The target is a STAS/SEC14 domain-containing protein from Cytophagales.

Target sequence: MAAVPPPVYQIYYDAAQGYVRMDWNGYATSAQFREGTEYMLKLLVEHGAHKVLADIKTMTLIGQEDQNYVKFNFLPRAIERGFRAIALVRPSNYFNALAVEAISYRVQQTSVQIRLFDSLEEAQTWLQQVSC

Starting binder sequence: MVSREELEEAHDEFIRVLRESGLPSDLAEYSEEFYEHLVGGKGISDADLAAFESLEPVYASNPELLRLFRRAFRLIKEYRNQ

Structure prediction before any mutation:
Amino acid sequence: MAAVPPPVYQIYYDAAQGYVRMDWNGYATSAQFREGTEYMLKLLVEHGAHKVLADIKTMTLIGQEDQNYVKFNFLPRAIERGFRAIALVRPSNYFNALAVEAISYRVQQTSVQIRLFDSLEEAQTWLQQVSC
Amino acid sequence: MVSREELEEAHDEFIRVLRESGLPSDLAEYSEEFYEHLVGGKGISDADLAAFESLEPVYASNPELLRLFRRAFRLIKEYRNQ
Repeated sequence: MAAVPPPVYQIYYDAAQGYVRMDWNGYATSAQFREGTEYMLKLLVEHGAHKVLADIKTMTLIGQEDQNYVKFNFLPRAIERGFRAIALVRPSNYFNALAVEAISYRVQQTSVQIRLFDSLEEAQTWLQQVSC
Repeated sequence: MVSREELEEAHDEFIRVLRESGLPSDLAEYSEEFYEHLVGGKGISDADLAAFESLEPVYASNPELLRLFRRAFRLIKEYRNQ
């Protein structure tokens, strides 16, 4: 039986950990990226959650327009609705790492606590310890 | 052995067709940055190569673009390994 390929994104509330988890794999179109990003916020609101764990290790690219969407459109709305902390497992490819650094720099100028990690385990440990 | 000139020809043809394809311009911009790193000696990791390869399905709906991508990627791999 062939394995099911991983989806471009998988986003859910992890009740055991108390945060929204989002995993990104490969190339996401702008529509998929914005759809998933908005769904993460919907889950934060629905579950009264404040923390996000994002595994983007295998994510290929975030284009400039989508970087701007996150920084200047999404982020202010998310903060207003309770987004307080995010741990990121950083992309392994250099080119998307640059995009993520640009977004992270903007997030660091807000009240949102953000930290990047090379491993999921370290990201989870830090995120559990964050005060929100 | 892959010459810089053979690689550049393949890359330039791929980029031209990509920019004309109607796909998001971010793909061409990414591919240009990738190429500049490769030929500029800045290093291309295995993860970088895998990410570039992972875009093949994006190009598959355009047979001319797919052929050009496959040629460019083969030459990229050979150039990187020498």

Every structure here, and every gain, loss or tie, is computed rather than measured.

In the starting binder, Asp26 rests against target Gly63, Tyr30 against target Leu61 and Phe95, and Phe34 against that same Phe95. Would D26L/Y30L/F34M be a stronger or a weaker candidate for binding?

Result: Far weaker, by prediction, so the start remains the running best. The mutant cannot be placed reliably on the target, leaving its contacts unknown. Trading aromatic rings for aliphatic chains may remove packing around target Phe95.

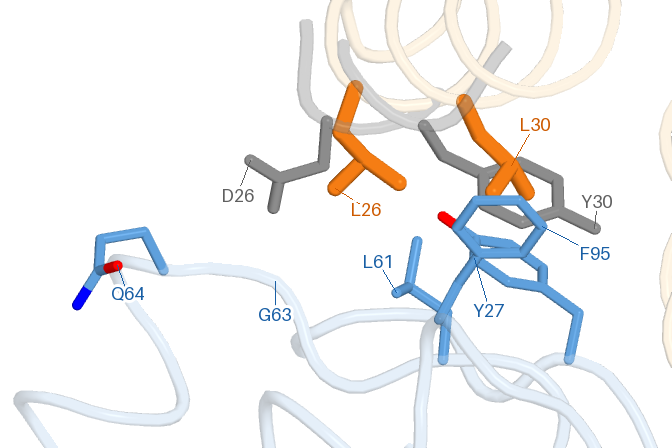
D26L and Y30L, with old side chains in gray and new ones in orange, near target Tyr27, Leu61, Gly63, Gln64 and Phe95 in blue. Throughout, dashed lines are the polar contacts of just the one model drawn; the text goes by what most predictions agree on, which may be fewer bonds.

Binder Ala72 and Asn81, on helix 4, have no consistent contact with the target. Does A72N/N81D favour or disfavour binding?

Result: It is predicted to favour binding, and both substitutions join the running best. Neither new residue makes a lasting contact with the target, so the contacts do not explain the gain.

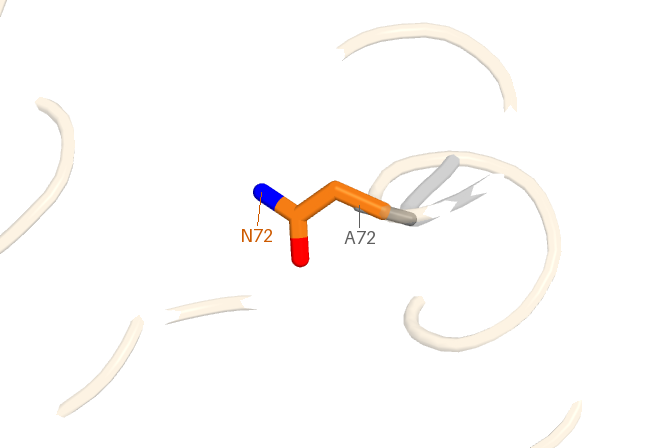
A72N, with no target residue near enough to show.

Binder Phe34, on helix 2, lies against target Phe95, and binder Ala47, on helix 3, against target Ser92. How does binding shift, if at all, with F34E/A47G?

Result: Predicted binding shifts sharply downward, and no dependable complex emerges. Glutamate would bring a charge to a greasy contact, while glycine removes a methyl group and tends to loosen helices. Either could be responsible.

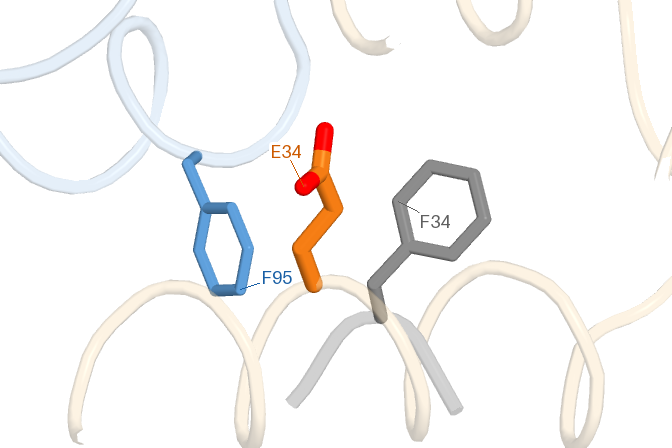
F34E beside target Phe95.

In the running best, Asp26 touches target Leu61 and Gly63, Tyr30 touches target Leu61 and Phe95, and Ala51 touches target Asn93. Does D26Y/Y30E/A51G give better affinity?

Result: No, much poorer computed affinity, with an uncertain binding position. A carboxylate at binder position 30 probably suits its nonpolar neighbours badly, though the other substitutions may contribute.

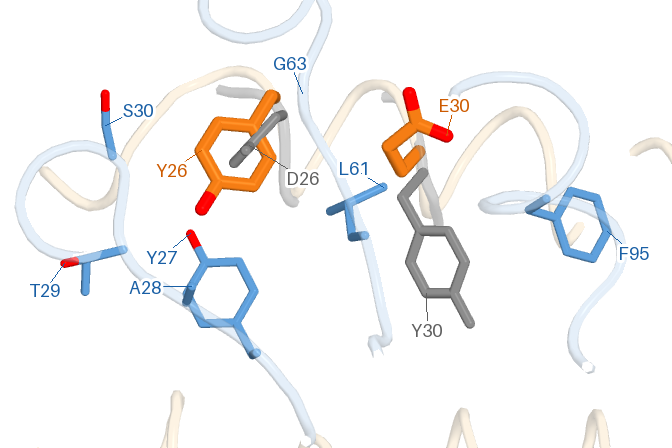
D26Y and Y30E, overlaid on the earlier design's pose, near target residues including Tyr27, Leu61, Gly63 and Phe95.

Binder Glu33 and Phe34 meet target Phe95, while binder Leu55 meets target Tyr27 and Thr60. Would E33R/F34W/L55M be preferred over the running best for engaging the target?

Result: No, the running best is expected to bind far better. The new Arg33 and Trp34 still reach target Phe95, but Met55 keeps only target Tyr27. Binder Ile44 and Asp48 lose touch with target Phe95, and binder Ser54 loses its hydrogen bond to target Thr60. The bulkier tryptophan may push the surfaces out of register.

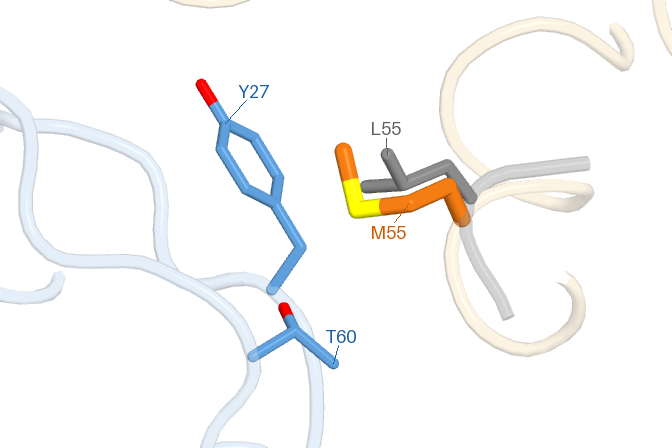
L55M beside target Tyr27 and Thr60.

Binder Phe34, His37 and Asp48 gather around target Phe95. His37 also touches target Tyr94, whose backbone forms a hydrogen bond with Asp48. Would F34H/H37F/D48V be a stronger or a weaker candidate?

Result: Much weaker, the prediction suggests, and its placement is too uncertain to describe. Valine's side chain cannot form the aspartate's hydrogen bond, and histidine is more polar than phenylalanine, so both polar anchoring and hydrophobic packing may suffer.

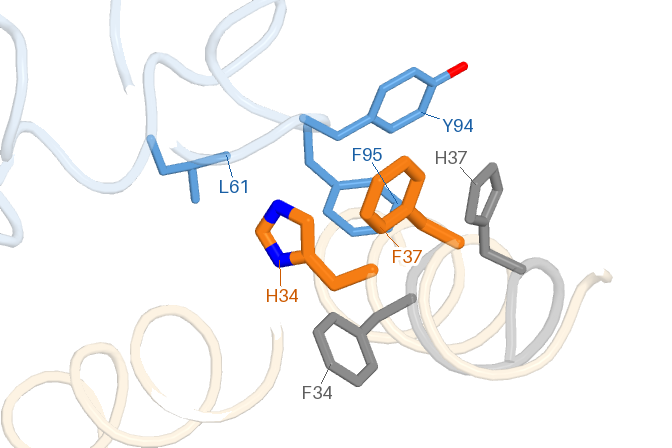
H37F and F34H, overlaid on the earlier design's pose, with target Leu61, Tyr94 and Phe95.

Binder Asp48 bonds to the backbone of target Tyr94 and touches target Phe95, while binder Val58 leans on target Tyr27. Does D48E/V58A favour or disfavour binding?

Result: It strongly disfavours modelled binding. The new Glu48 keeps the hydrogen bond but lies against target Asn93 instead of Phe95, which binder Ile44 also stops touching. Binder Ala58 still meets target Tyr27. The longer acid may preserve its bond at the expense of nearby packing, and alanine offers less surface than valine.

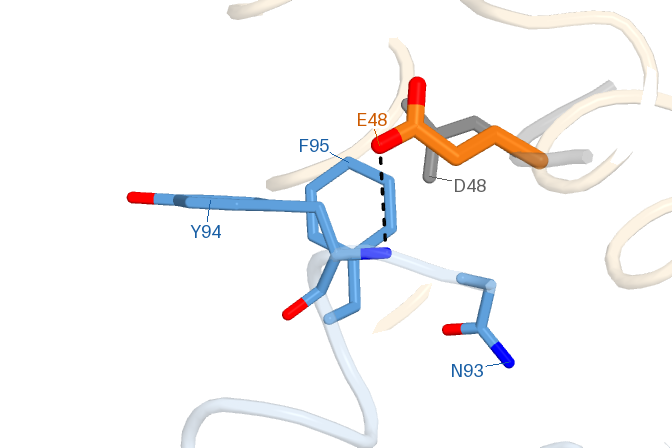
D48E with target Asn93, Tyr94 and Phe95.

Binder Glu33 contacts target Phe95, binder Val58 contacts target Tyr27, and binder Asn72 has no regular partner on the target. Does E33L/V58I/N72Y give better affinity than the running best has?

Result: No, poorer predicted affinity. The new Leu33 and Ile58 keep the same partners, and Tyr72 finds none. Binder Asp26 exchanges target Gly63 for Tyr27, and binder Tyr30 gains target Thr60. These small rearrangements do not account for the decline.

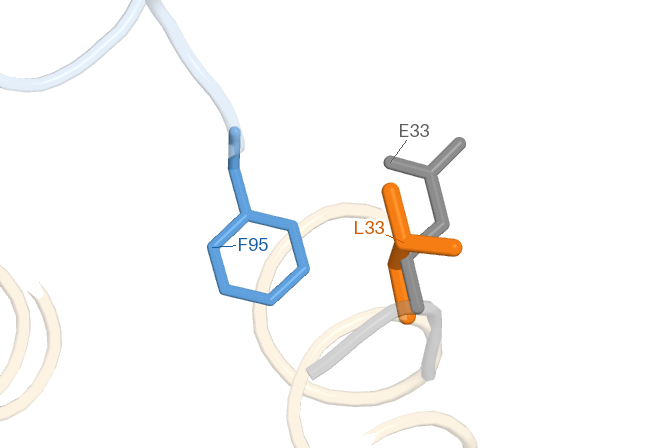
E33L beside target Phe95.

Binder Leu27 and Val58 approach target Tyr27 from different helices. How does binding shift, if at all, with L27F/V58A?

Result: Computed binding falls steeply. Both new residues still touch target Tyr27. Binder Phe27 and Leu55 now also reach target Leu61, and binder Ala51 reaches target Thr60. Added contacts need not mean a better fit: the ring may crowd the site, or the cost may lie in V58A, which also accompanies the large drop with D48E.

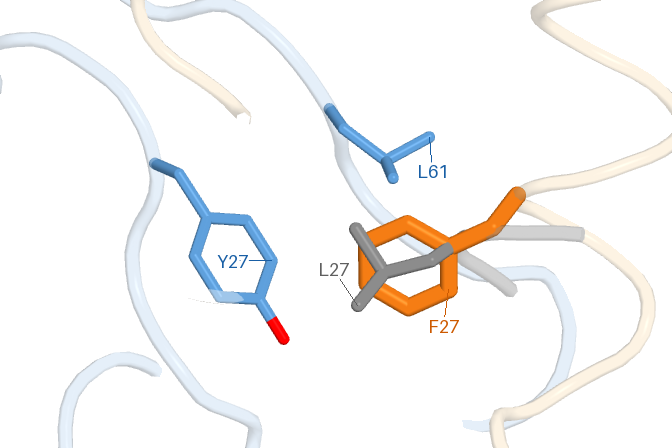
L27F with target Tyr27 and Leu61.

Binder Phe34 sits against target Phe95, binder Ser54 hydrogen-bonds to target Thr60, and binder Leu55 covers target Tyr27 and Thr60. Would F34M/S54T/L55N be preferred over the running best?

Result: No, the running best binds far better in the prediction. Binder Met34 retains target Phe95, though binder Ile44 loses it. The new Thr54 only grazes target Gly26 and Thr60, while Asn55 takes over the bond to Thr60 and leaves target Tyr27. That bond probably cannot repay the lost hydrophobic packing.

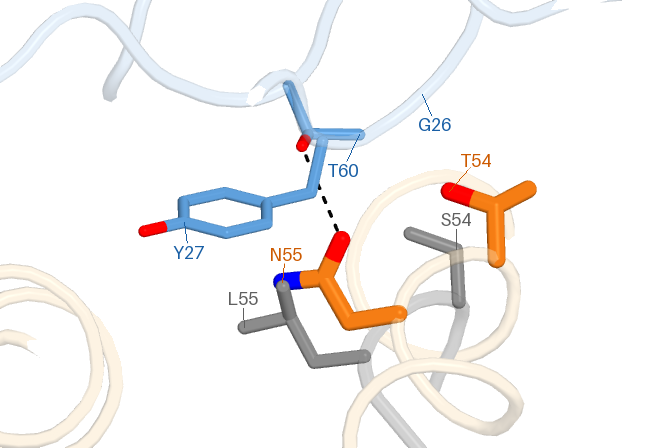
L55N and S54T near target Gly26, Tyr27 and Thr60.

Binder Glu33 touches target Phe95, and binder His37 lies against target Tyr94 and Phe95. Would E33Q/H37R be a stronger or a weaker candidate?

Result: Neither; it is predicted to be about equivalent, and the running best is unchanged. The packing persists, and binder Arg37 adds a hydrogen bond to target Tyr94. The methylene groups of long polar side chains may supply enough surface here, while the extra bond may gain little over bonding to water.

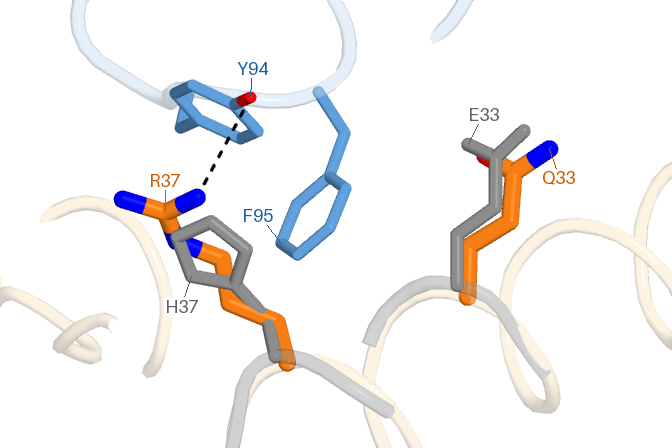
H37R and E33Q beside target Tyr94 and Phe95.

Binder Phe34 and the loop residue Ile44 contact target Phe95, while binder Ala47 contacts target Ser92. Does F34N/I44V/A47V favour or disfavour binding?

Result: It is computed to disfavour binding heavily. Binder Asn34 and Val44 have no stable contact with the target, binder Asp48 loses target Phe95, and binder Ser54 no longer bonds to target Thr60. Binder Val47 touches target Ser92 and Asn93, and binder Tyr30 gains target Thr60, but these likely cannot offset the thinner packing around Phe95.

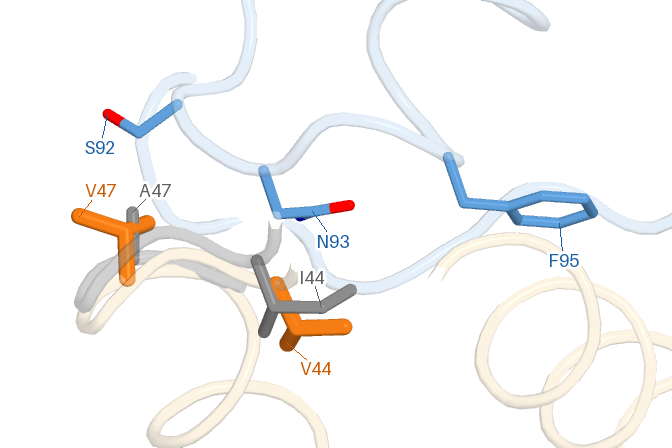
A47V and I44V with target Ser92, Asn93 and Phe95.

Binder Asp26 adjoins target Leu61 and Gly63, binder Ala51 adjoins target Asn93, and binder Ser54 bonds to target Thr60. How does binding shift, if at all, with D26H/A51Q/S54N?

Result: It is predicted to shift far downward. Binder His26 keeps the old partners and adds packing and a hydrogen bond with target Tyr27. Binder Gln51 spans target Thr60 and Asn93, but binder Asn54 disengages. Losing the serine's bond, or forcing glutamine into an alanine's space, may outweigh the additions.

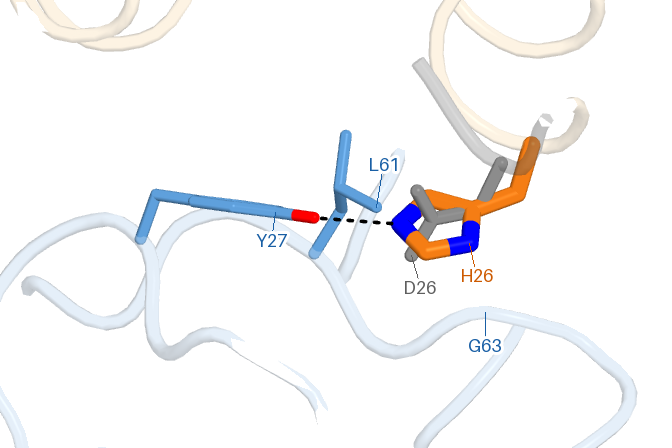
D26H near target Tyr27, Leu61 and Gly63.

Binder Glu33, Phe34 and Asp48 all border target Phe95, with Asp48 also bonded to the backbone of target Tyr94. Does E33D/F34M/D48P give better affinity than the running best has?

Result: No, far poorer modelled affinity, without a trustworthy bound arrangement. Proline cannot reproduce the aspartate's bond and may distort helix 3, while methionine again removes the ring at binder position 34.

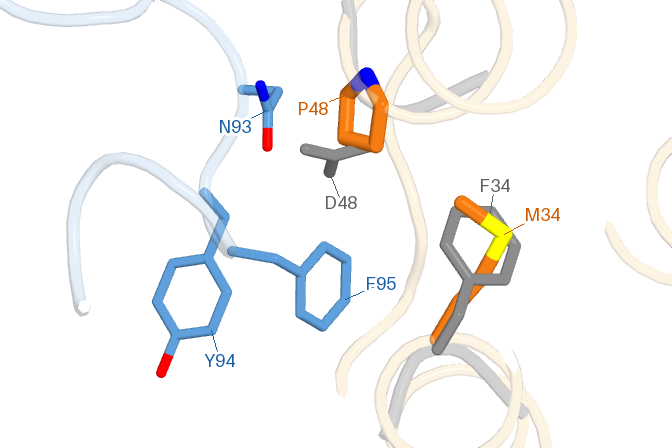
D48P and F34M, overlaid on the earlier design's pose, with target Asn93, Tyr94 and Phe95.

Binder Asp26 meets target Leu61 and Gly63, and binder Asp48 engages target Phe95 and the backbone of Tyr94. Would D26S/D48F be preferred over the running best?

Result: No, the running best is predicted to bind much better, and the mutant's position is unresolved. Phenylalanine at binder position 48 would put a bulky ring where a hydrogen-bond acceptor sits. That fits the other losses involving this position, although D26S cannot be cleared.

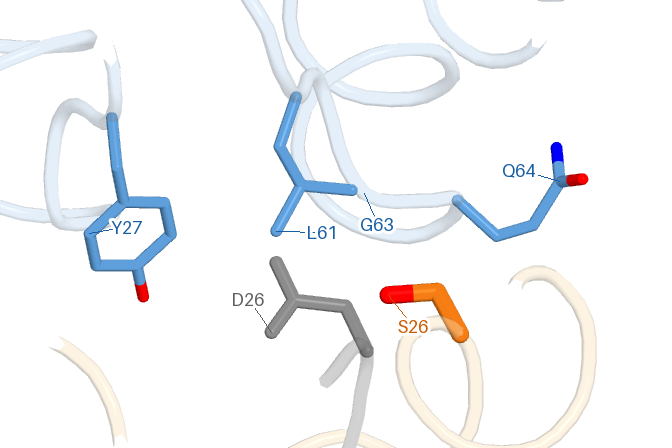
D26S near target Tyr27, Leu61, Gly63 and Gln64.

Binder Tyr30 bridges target Leu61 and Phe95, and binder Ala51 rests on target Asn93. Would Y30V/A51T be a stronger or a weaker candidate?

Result: Far weaker, as computed, with no reliable picture of the complex. Valine is probably too short to bridge the gap, and threonine may crowd the target's loop. Both are also branched near the backbone, which helices tend to dislike.

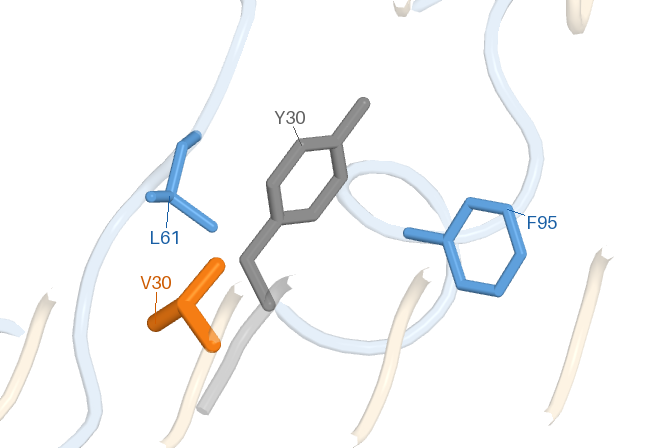
Y30V, overlaid on the earlier design's pose, with target Leu61 and Phe95.

Binder Tyr30 touches target Leu61 and Phe95, binder Glu33 touches that Phe95, and binder Val39 has no persistent target contact. Does Y30F/E33L/V39A favour or disfavour binding?

Result: It favours predicted binding, and all three substitutions join the running best. The new Phe30 and Leu33 keep the same partners, and Ala39 has none. Binder Glu29 gains a hydrogen bond to the backbone of target Gln64. Binder Asp26 exchanges target Gly63 for Tyr27 and comes near the like charge of target Asp66. A less polar surround may suit Phe95, but no substitution is isolated, and E33L also appears in an earlier losing mutant.

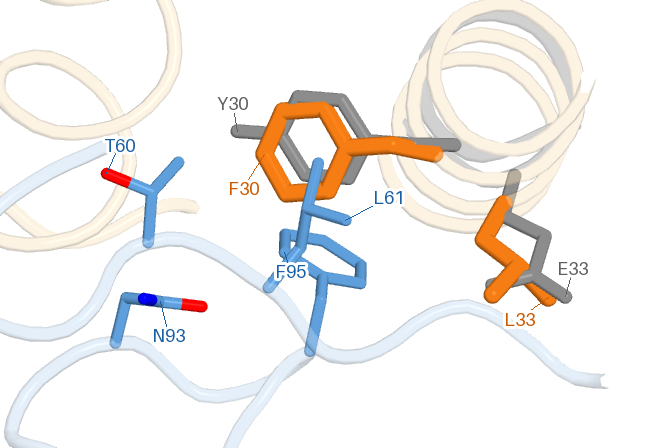
Y30F and E33L with target Thr60, Leu61, Asn93 and Phe95.

Binder Phe34 and Asp48 flank target Phe95, Asp48 bonds to the backbone of target Tyr94, and binder Leu55 meets target Tyr27 and Thr60. How does binding shift, if at all, with F34I/D48T/L55W?

Result: Expected binding drops greatly, and the bound geometry is unclear. Isoleucine lacks the flat ring, threonine may not reach the target's backbone, and tryptophan may overfill the leucine's space.

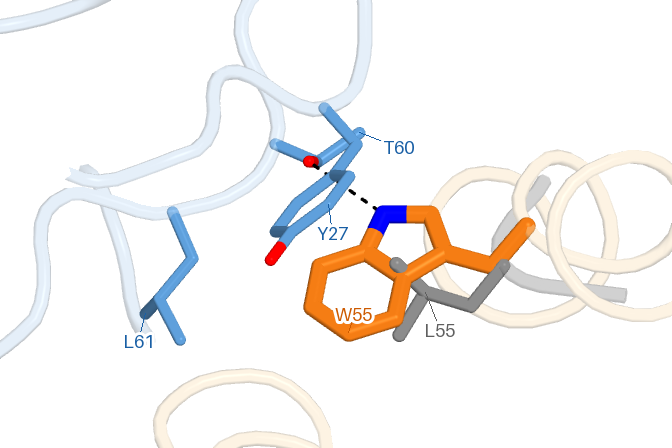
L55W near target Tyr27, Thr60 and Leu61.

Binder Glu56, on helix 3, and Ser61, in a loop, make no sustained contact with the target. Does E56R/S61G give better affinity than the running best has?

Result: No, about equal predicted affinity, so neither substitution is kept. The new residues do not engage the target either, which probably explains why even a charge reversal matters little.

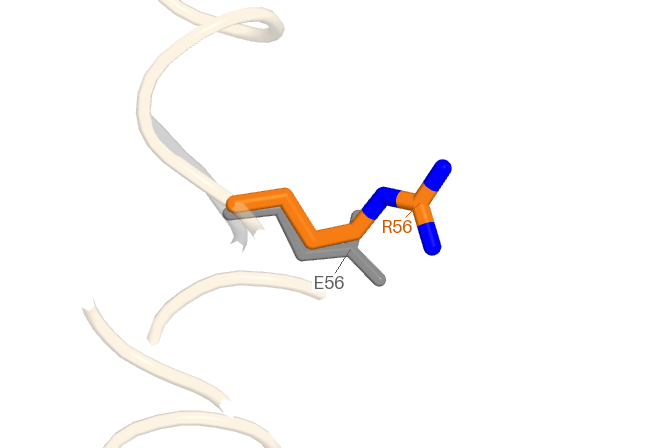
E56R, with no target residue close enough to appear.

The overall best is the starting binder with Y30F/E33L/V39A/A72N/N81D. It is predicted to bind better than the start, and its interface is modelled with confidence.

Final sequence: MVSREELEEAHDEFIRVLRESGLPSDLAEFSELFYEHLAGGKGISDADLAAFESLEPVYASNPELLRLFRRNFRLIKEYRDQ

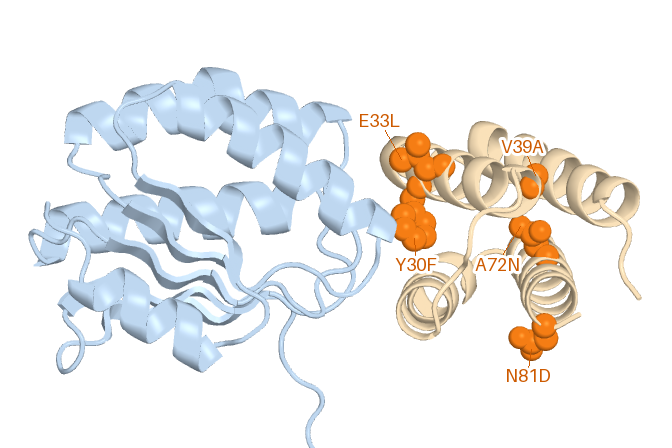
The whole final complex, with the target in pale blue, the binder in pale orange and side chains that differ from the start as orange spheres.

The predictions favour a binder whose helices 2 and 3 enclose target Phe95 and cover target Tyr27, although every mutant combines substitutions, so preferences at single positions are inferred. Around target Phe95, they favour an aromatic ring at binder position 30 that also reaches target Leu61, together with binder Phe34 and Ile44. Every mutant replacing Phe34 fares far worse, even with tryptophan. Binder positions 33 and 37 appear more tolerant: leucine and histidine serve in the final design, and glutamine with arginine about matches the original pair. Against target Tyr27, the preference is for medium aliphatic side chains, as in binder Leu27, Leu55 and Val58.

The favoured polar anchors are short: binder Asp48 to the backbone of target Tyr94, and binder Ser54 to target Thr60. In the final model, binder Glu29 also bonds to the backbone of target Gln64, and binder Asp26 bonds to target Tyr27 despite the nearby negative charge of target Asp66. Alanines at binder positions 47 and 51 seem to suit the close approach to target Ser92 and Asn93. The predictions argue against removing the rings at binder positions 30 and 34, resizing the short anchors or the snug aliphatic residues, and adding contacts at the expense of the existing fit.